Reading an antibody interface with CyaY, one change at a time

The target is the iron donor protein CyaY from an unclassified Acidobacteriota bacterium: MTEQQFRLEAGRALGEALRALVPLAERRGFDLDLQDGVLQLVFDSPAPAKFVASPHGPARQIWISALGRTYRLAWNAEASAFALEGEALPALLERLTLDFLDRHPG

The starting binder is an antibody Fv, made of heavy chain (HC) and light chain (LC) variable domains: VH: QVQLVQSGAEVKKPGSSVKVSCKASGGTFRKYGFSWVRQAPGQGLEWMGGIMPKYGLINYAQKFQGRVTITADESTSTAYMELSSLRSEDTAVYYCARDKLTESVLDFWGQGTLVTVSS VL: DIVMTQSPDSLAVSLGERATINCKSSQSLYFSLQGKNLLAWYQQKPGQPPKLLIYWASTRASGVPDRFSGSGSGTDFTLTISSLQAEDVAVYYCQQSLRLPLTFGQGTKVEIK

In silico complex, binder last:
């Protein structure tokens, strides 16, 4: 995929992930922010933390930085989604979020 | 009491624009999203777009992309929808509806605004 | 776009009898992130805006009478009015909120037989 195609698809995927996560953010009380193509999940509880999802142009991937790990999601043309091992961007972010919120009770 | 009060009916000529307001009361404005849904005479419901002010998120149905502009003014608790380049098939009642974000549901609707487009 | 198809288009039911409206979506409405089917039902009387009846396929909105119930999952959903009252004469719409654009069924007109 070209750099231009990647920028368009990554922007769409990050916007869709934001919308998909809004109900969880409202229910669990964390913040969502999408600015300059970068999606952030910001937590105060159980501890201060930030998950960052951003486009990585050279790799044509969306990279998630969460809890000291990096997850690299490649474009899956058949699914029309960025995914890692069959797990699409919104589902992966939800899983990481719930793992964090549920394994660190306040 | 939750209330969505829309601006009054309008008669417009083809090629002009209309801007409909929706004032929300009975809740905290930024806790909700707002959708615009229209209904042509004798027809069903058609979603045009929506806004989530808290998240800075605005989405438009593809059919209206380029002709519709949706905004919100938090200081007046008012959402707006502007539709440009009007044509006769845009004659409809235009509803605003409040989106309860935790449930992903349009829980309260305004009274509707009739927009008539005729020569 | 997710296409929502209602059946029947119109329905005549005697007072006190059961009315059943079906809604089928072109894709599953199950939203795994919430564990819910994102399907709502609305009632619209002549000259009035739609009124929310049911959300999450089966949850009654506040103030909605017990005679209204929703059921179904995935792609197949049902609105049931267990004992039709005169004030229930209206057009009923199903609506999905899983994907943009939000889409509605074509409506089912319910009348007294």
């Amino acid at each position: 995929m070209t750099e231009q195609q990647f920028r368009l698809e990554a922007g769409r995927a990050l916007g869709e992930a934001l919308r998909a996560l809004v109900p969880l953010a409202e229910r669990r009380g964390f913040d969502l922010d999408l600015q300059d193509g970068v999606l952030q999940l910001v937590f105060d509880s159980p501890a201060p933390a930030k998950f960052v999802a951003s486009p990585h142009g050279p790799a044509r991937q969306i990279w998630i930085s969460a809890l000291g790990r990096t997850y690299r999601l490649a474009w899956n043309a058949e699914a029309s989604a960025f995914a890692l091992e069959g797990e699409a961007l919104p589902a992966l972010l939800e899983r990481l979020t719930l793992d964090f919120l549920d394994r660190h009770p306040g | 009491q939750v209330q969505l009060v829309q601006s009054g009916a309008e008669v417009k000529k083809p090629g002009s624009s209309v801007k409909v307001s929706c004032k929300a009361s009975g809740g905290t404005f930024r806790k909700y999203g707002f959708s615009w849904v229209r209904q042509a005479p004798g027809q069903g419901l058609e979603w045009m777009g929506g806004i989530m002010p808290k998240y800075g998120l605005i989405n438009y149905a593809q059919k209206f992309q380029g002709r519709v502009t949706i905004t919100a003014d938090e200081s007046t608790s008012t959402a707006y929808m502007e539709l440009s380049s009007l044509r006769s098939e845009d004659t409809a009642v235009y509803y605003c509806a409040r989106d309860k974000l935790t449930e992903s549901v349009l829980d309260f609707w305004g009274q509707g605004t009739l927009v008539t487009v005729s020569s | 776009d997710i296409v929502m198809t209602q059946s029947p288009d119109s329905l005549a039911v005697s007072l006190g009898e059961r009315a059943t409206i079906n809604c089928k979506s072109s894709q599953s409405l199950y939203f795994s992130l919430q564990g819910k089917n994102l399907l709502a039902w609305y009632q619209q009387k002549p000259g009035q805006p739609p009124k929310l009846l049911i959300y999450w396929a089966s949850t009654r909105a506040s103030g909605v009478p017990d005679r209204f119930s929703g059921s179904g999952s995935g792609t197949d959903f049902t609105l049931t009015i267990s004992s039709l009252q005169a004030e229930d004469v209206a057009v009923y719409y199903c609506q999905q909120s899983l994907r943009l654009p939000l889409t509605f069924g074509q409506g089912t007109k319910v009348e007294i037989k």

The site is mostly helical. It spans target residues Gly15 to Arg27, where nonpolar Ala20, Val22 and Pro23 lie among charged Glu16, Arg19, Glu26 and Arg27. A second helical patch supplies Pro90, Ala91 and Glu94, and nearby strands add Leu32 and Ser80. Binder residues carry HC or LC and are numbered sequentially along each chain; residues without a prefix belong to the target.

All structures and binding changes here are a computational model's predictions, not experimental observations. Each trial is compared with the template, the best design up to that point.

What does HC Thr102Ile do in CDR-H3? Predicted affinity is lower. Isoleucine replaces a hydroxyl group with hydrocarbon and rests against Glu26, as threonine does, so it finds no new partner. Elsewhere, LC Leu33 trades Ala20 for other contacts, and LC Leu98 loses its backbone hydrogen bond to Arg19. These shifts may account for the cost.

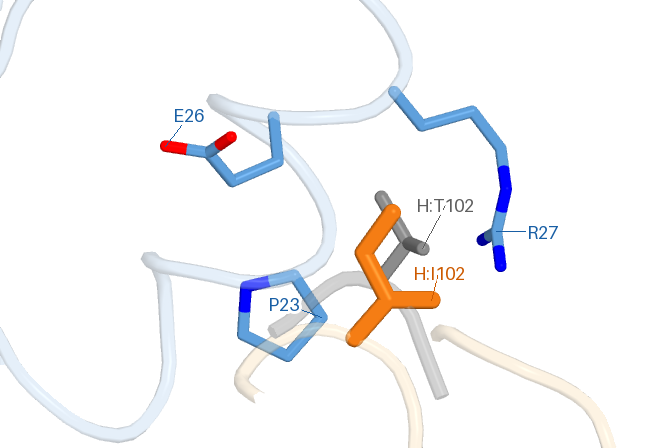
HC Thr102Ile near Pro23, Glu26 and Arg27, with the old side chain in gray, the new one in orange and target residues in blue. Here and below, any dashes link polar atoms that lie close in one sampled model; the description keeps to bonds found in a majority of the models.

How does LC Leu98Val fare in CDR-L3? The modelled interaction stays about the same. The leucine hydrogen-bonds to Arg19 through its backbone, while valine only grazes that residue. This bond seems dispensable when the side chain stays nonpolar. The starting design remains the template.

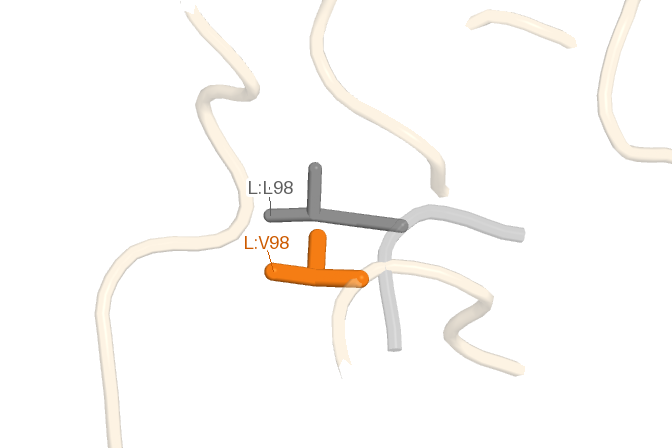
LC Leu98Val, with no target residue near enough to be drawn.

What comes of pairing HC Lys100His with LC Gln34Glu? The modelled interface improves, and both changes enter the template. Neither lysine nor histidine at HC 100, in CDR-H3, keeps a steady hold on the target. In CDR-L1, the glutamate retains glutamine's packing on Pro23 and adds a salt bridge to Arg27, although it also lies near the like charge of Glu94. The bridge is a plausible source of the gain, but this trial cannot separate the two changes.

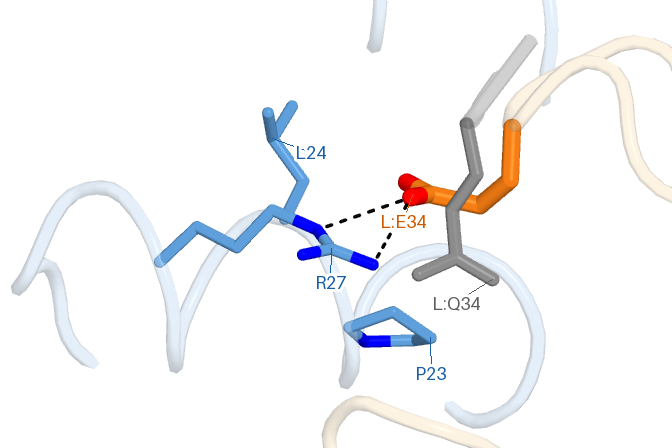
LC Gln34Glu beside Pro23, Leu24 and Arg27.

What happens with HC Thr102Ser? The modelled interaction gets much weaker. In the current template, the threonine packs against Arg27. Serine, one methyl group smaller, exchanges that packing for a backbone hydrogen bond to the same residue. Side-chain bulk appears to be worth more here than the added bond.

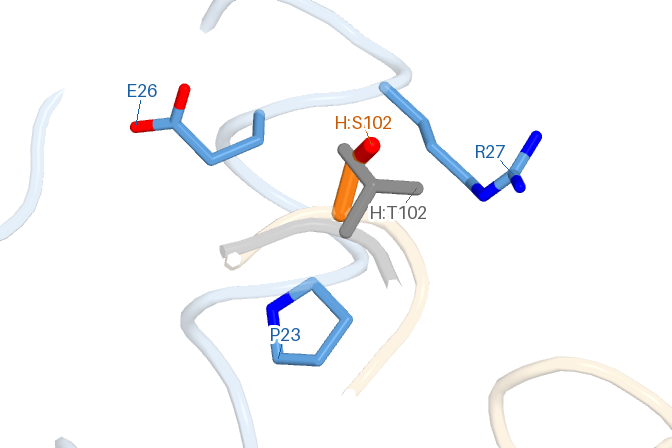
HC Thr102Ser with Pro23, Glu26 and Arg27.

Where does LC Leu98Asp lead? Predicted affinity is far lower. The backbone bond to Arg19 disappears, and aspartate settles on no target partner. CDR-L1 also loosens, letting go of contacts with Ala20, Pro23 and Pro90. Since valine was tolerated in the starting design, the trouble may be the charge or the loss of nonpolar character, more than the missing bond.

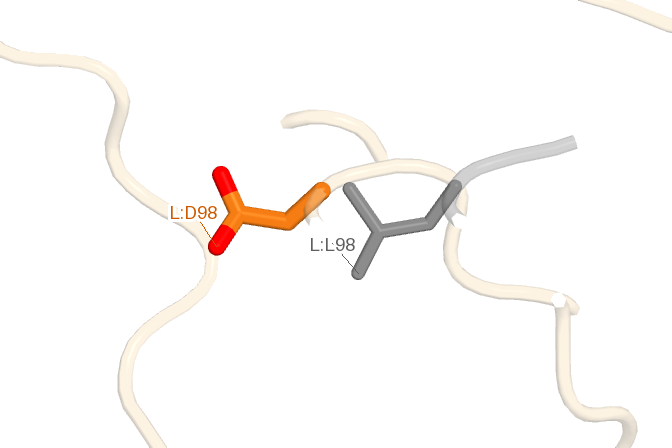
LC Leu98Asp, shown without target residues because none lies close enough.

How does the binder respond to HC Leu101Ile in CDR-H3? The modelled interface deteriorates sharply. Both isomers pack on Val22, but HC Thr102 moves from Arg27 to Glu26, and LC Leu33 leaves Pro90. Isoleucine branches closer to the backbone, which may alter how the loop sits. The Val22 contact alone does not explain the result.

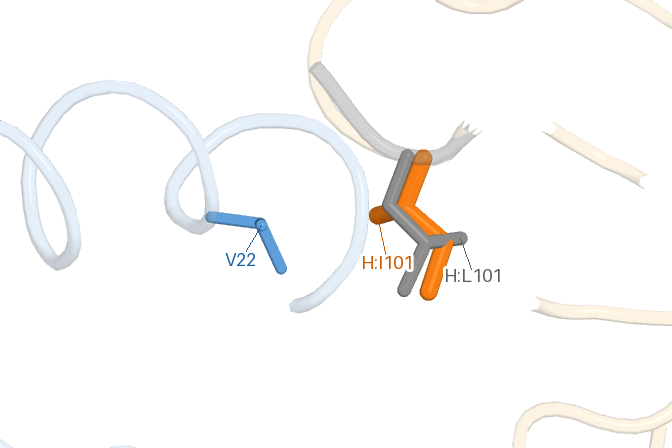
HC Leu101Ile next to Val22, with the old binder laid onto the new pose.

What follows from HC Tyr55Ile/LC Leu33Lys? The modelled interaction is much weaker, and the binder can no longer be placed reliably. In the template, the CDR-H2 tyrosine covers Val22 and Leu32 and hydrogen-bonds to Glu26, while the CDR-L1 leucine lies against Ala20, Pro90 and Glu94. Removing a ring at one spot and putting a charge on a partly nonpolar patch at the other could each do harm; their shares are unknown.

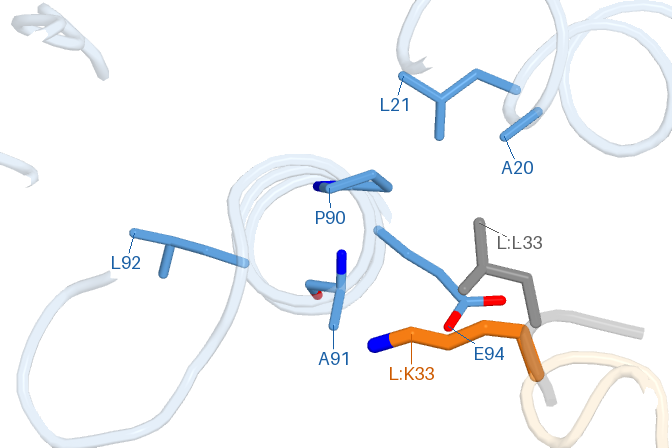
LC Leu33Lys near Ala20, Pro90, Ala91 and Glu94, with the variant laid onto the earlier design's pose.

What is the effect of LC Glu34Asn? Predicted affinity drops steeply. The shorter, neutral asparagine keeps neither the Arg27 salt bridge nor the Pro23 packing. The binder shifts, and a new bridge from HC Asp99 to Arg19 does not make up the difference. This single change suggests that glutamate's reach and charge outweigh any repulsion from Glu94.

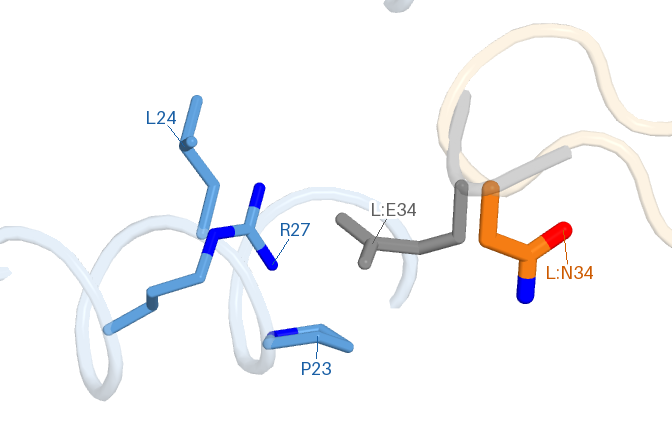
LC Glu34Asn alongside Pro23, Leu24 and Arg27.

How does HC Lys54Asn/LC Glu34Leu turn out? The modelled interface deteriorates badly. Two salt bridges vanish together: the CDR-H2 lysine's to Glu26 and the glutamate's to Arg27. Asparagine makes no lasting contact, and leucine preserves only the packing on Pro23. Charge pairing with these neighbouring target residues probably matters, though the cost cannot be divided between the changes.

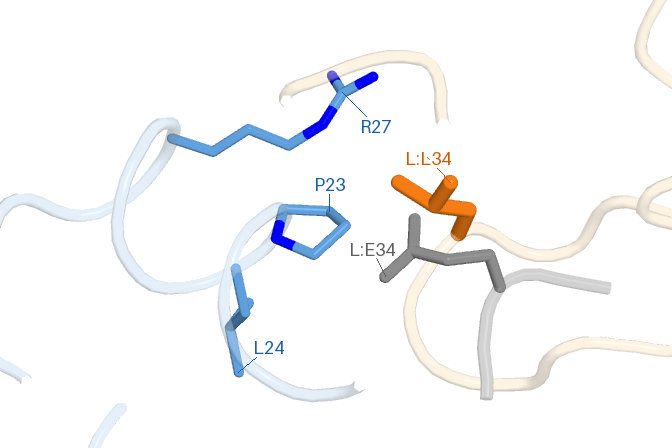
LC Glu34Leu with Pro23, Leu24 and Arg27.

What does HC Leu101Thr bring? The modelled interaction weakens greatly. Where leucine packs on Val22, the smaller, more polar threonine just brushes Val22 and Pro23. HC Thr102 loses Arg27, and LC Leu33 loses Ala20 and Pro90. Threonine shares isoleucine's branching next to the backbone, so shape may matter as well as nonpolar surface.

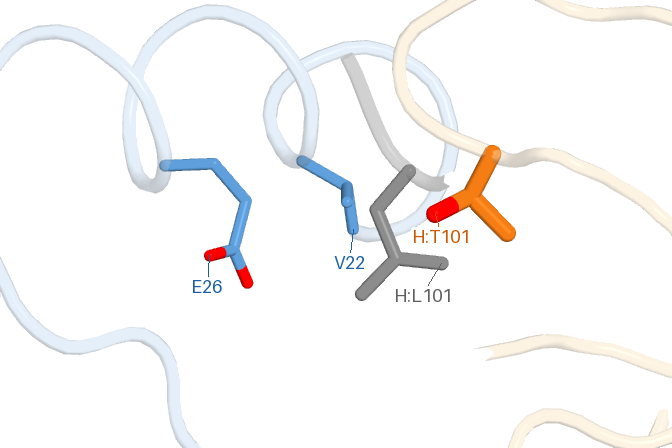
HC Leu101Thr near Val22 and Glu26.

And HC Tyr55Phe/LC Glu34Val? Predicted affinity is much lower. Phenylalanine keeps Val22 and Leu32 and adds Leu18, but has no hydroxyl for Glu26. Valine cannot pair with Arg27 and hardly reaches Pro23. The binder moves, and HC Lys54 also loses its bridge to Glu26. Because replacing LC Glu34 alone was already costly, this says little about phenylalanine itself.

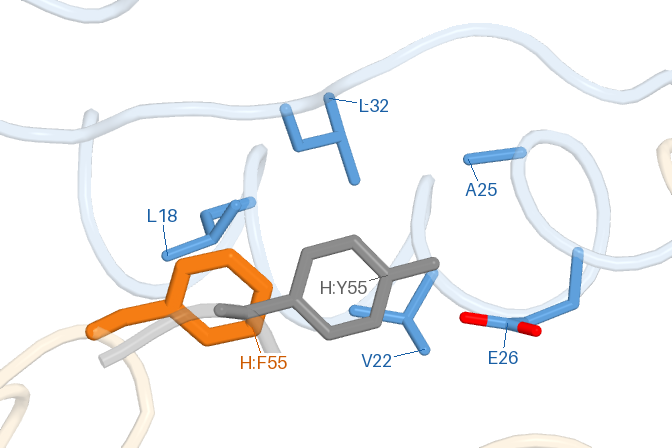
HC Tyr55Phe among Leu18, Val22, Glu26 and Leu32.

What does HC Thr102Ile do in the current template? The modelled interaction gets stronger, and the change is carried forward. Threonine packs on Arg27 only, whereas isoleucine spans Glu26 and Arg27, probably lying along the hydrocarbon stems of their side chains. The same change was unfavorable in the starting design, which lacks HC His100 and LC Glu34. One reading is that this pair seats the loop where a larger side chain can reach both residues.

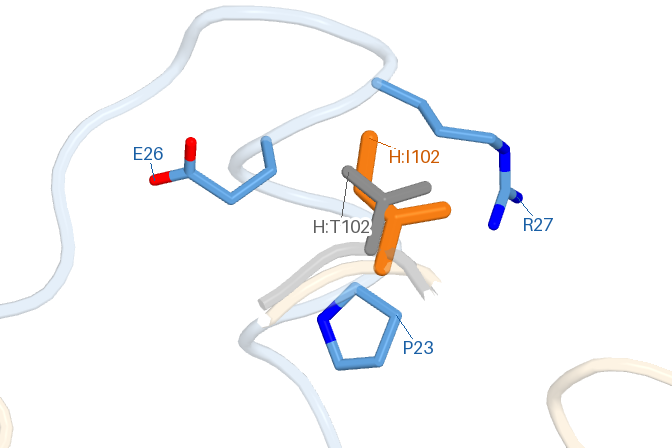
HC Thr102Ile beside Pro23, Glu26 and Arg27.

What is the result of HC Tyr55Ile/Leu57Asp in CDR-H2? Predicted affinity falls a long way, and no dependable binding arrangement emerges. The template's tyrosine touches Val22, Glu26 and Leu32, and its leucine packs on Arg19. Aspartate could in principle pair with that arginine, but nothing here shows it doing so. Both trials containing HC Ile55 leave the placement uncertain, which hints that the ring matters, although neither tests it alone.

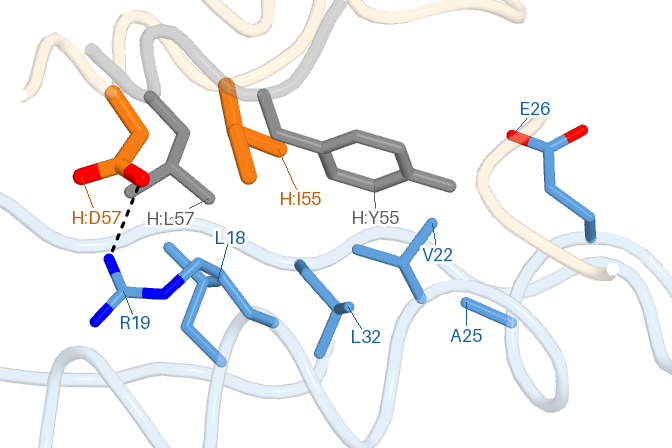
HC Tyr55Ile/Leu57Asp with Leu18, Arg19, Val22, Glu26 and Leu32.

How does HC Leu101Ile behave next to HC Ile102? The modelled interface again deteriorates markedly. Leucine now touches Val22 and Glu26, while isoleucine keeps only Val22. The binder shifts, with HC Tyr55 leaving Glu26 and HC Met52 moving from Val22 to Arg19. A similar outcome in two templates supports a preference for leucine's shape.

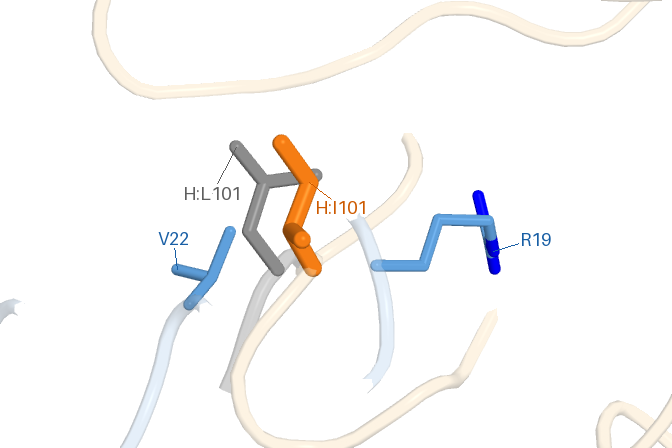
HC Leu101Ile near Arg19 and Val22, with the old binder laid onto the new pose.

What does HC Ser104Phe do in CDR-H3? Predicted affinity is higher, and this variant becomes the template. Serine scarcely meets Pro23, but phenylalanine packs against both Pro23 and Arg19. An aromatic ring suits the flat faces of proline and arginine, and probably fills space that serine leaves open. CDR-H2 also adjusts: HC Met52 moves to Arg19, HC Leu57 reaches Gly15, and HC Tyr55 trades Glu26 for Leu18. The tyrosine's hydrogen bond thus seems expendable in this setting.

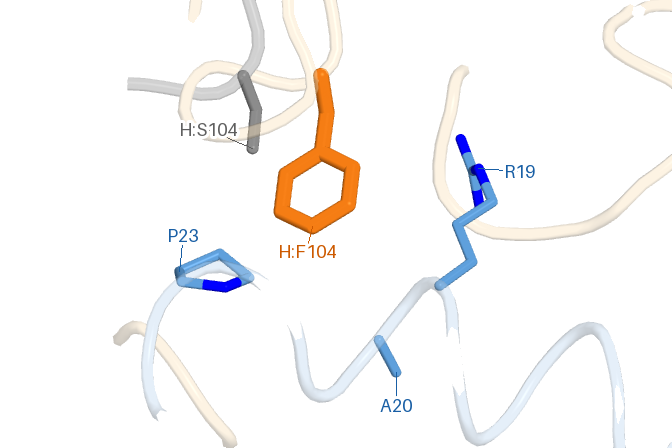
HC Ser104Phe with Arg19, Ala20 and Pro23.

How does LC Leu33Trp compare with the template? The modelled interaction gets weaker. Leucine packs on Ala20, Pro90, Ala91 and Glu94. Tryptophan swaps Ala91 for Leu21 and adds a hydrogen bond to Glu94. However, HC Met52 loses Arg19, and LC Arg99 loses a hydrogen bond to the Ser80 backbone. The bulky ring may gain locally while unsettling the fit elsewhere.

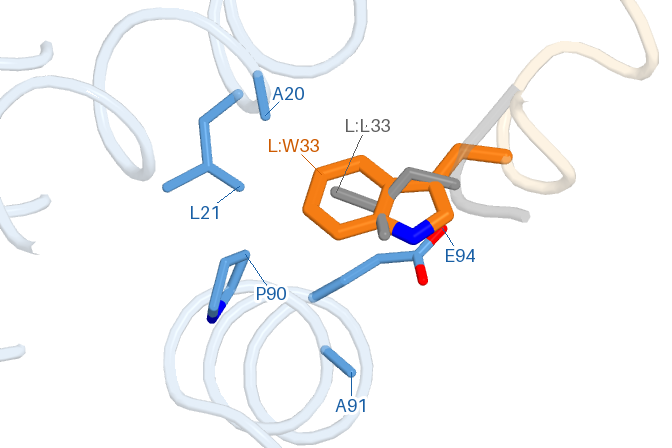
LC Leu33Trp among Ala20, Leu21, Pro90, Ala91 and Glu94.

What happens with HC Met52Arg in CDR-H2? Predicted affinity is far lower. Methionine offers Arg19 a neutral packing surface. Arginine still touches it but brings two positive charges together, a likely source of repulsion. HC Ile102 also loses contact with Val22, and LC Arg99 its bond to Ser80.

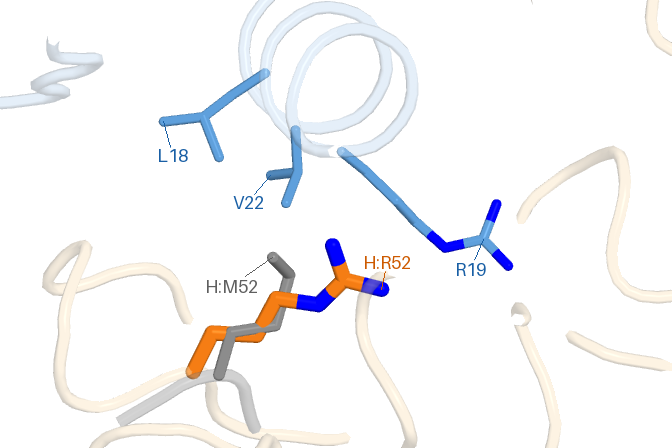
HC Met52Arg near Leu18, Arg19 and Val22.

The best design overall combines HC Lys100His/Thr102Ile/Ser104Phe with LC Gln34Glu. Its predicted affinity is much higher than that of the starting design, and its interface is modelled with confidence.

Its sequence is: VH: QVQLVQSGAEVKKPGSSVKVSCKASGGTFRKYGFSWVRQAPGQGLEWMGGIMPKYGLINYAQKFQGRVTITADESTSTAYMELSSLRSEDTAVYYCARDHLIEFVLDFWGQGTLVTVSS VL: DIVMTQSPDSLAVSLGERATINCKSSQSLYFSLEGKNLLAWYQQKPGQPPKLLIYWASTRASGVPDRFSGSGSGTDFTLTISSLQAEDVAVYYCQQSLRLPLTFGQGTKVEIK

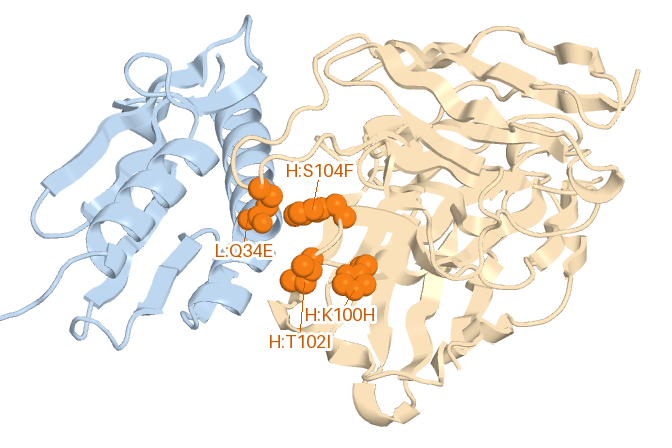
The whole final complex, with the target in pale blue, the binder in pale orange and the side chains that differ from the start as orange spheres.

For this target, the predictions favor nonpolar cover along the helix from Leu18 to Arg27, with complementary charges beside it. That means phenylalanine at HC 104 over Arg19 and Pro23, and isoleucine at HC 102 over Val22, Pro23 and Glu26, provided HC His100 and LC Glu34 are present. A ring at HC 55 appears to suit Leu18, Val22 and Leu32. Leucine is favored at LC 33 against Ala20 and the Pro90 patch, and also at HC 101, even though that residue is not among the final design's direct contacts.

Among the charges, LC Glu34 facing Arg27 has the clearest support. HC Lys54 pairs with Glu26 and LC Arg99 with Glu16, but neither is tested alone. The predictions argue against a positive charge at HC 52 beside Arg19, aspartate at LC 98, isoleucine or threonine at HC 101, serine at HC 102, tryptophan at LC 33 and a short neutral residue at LC 34. They favor preserving the fit of the whole interface over winning one extra hydrogen bond.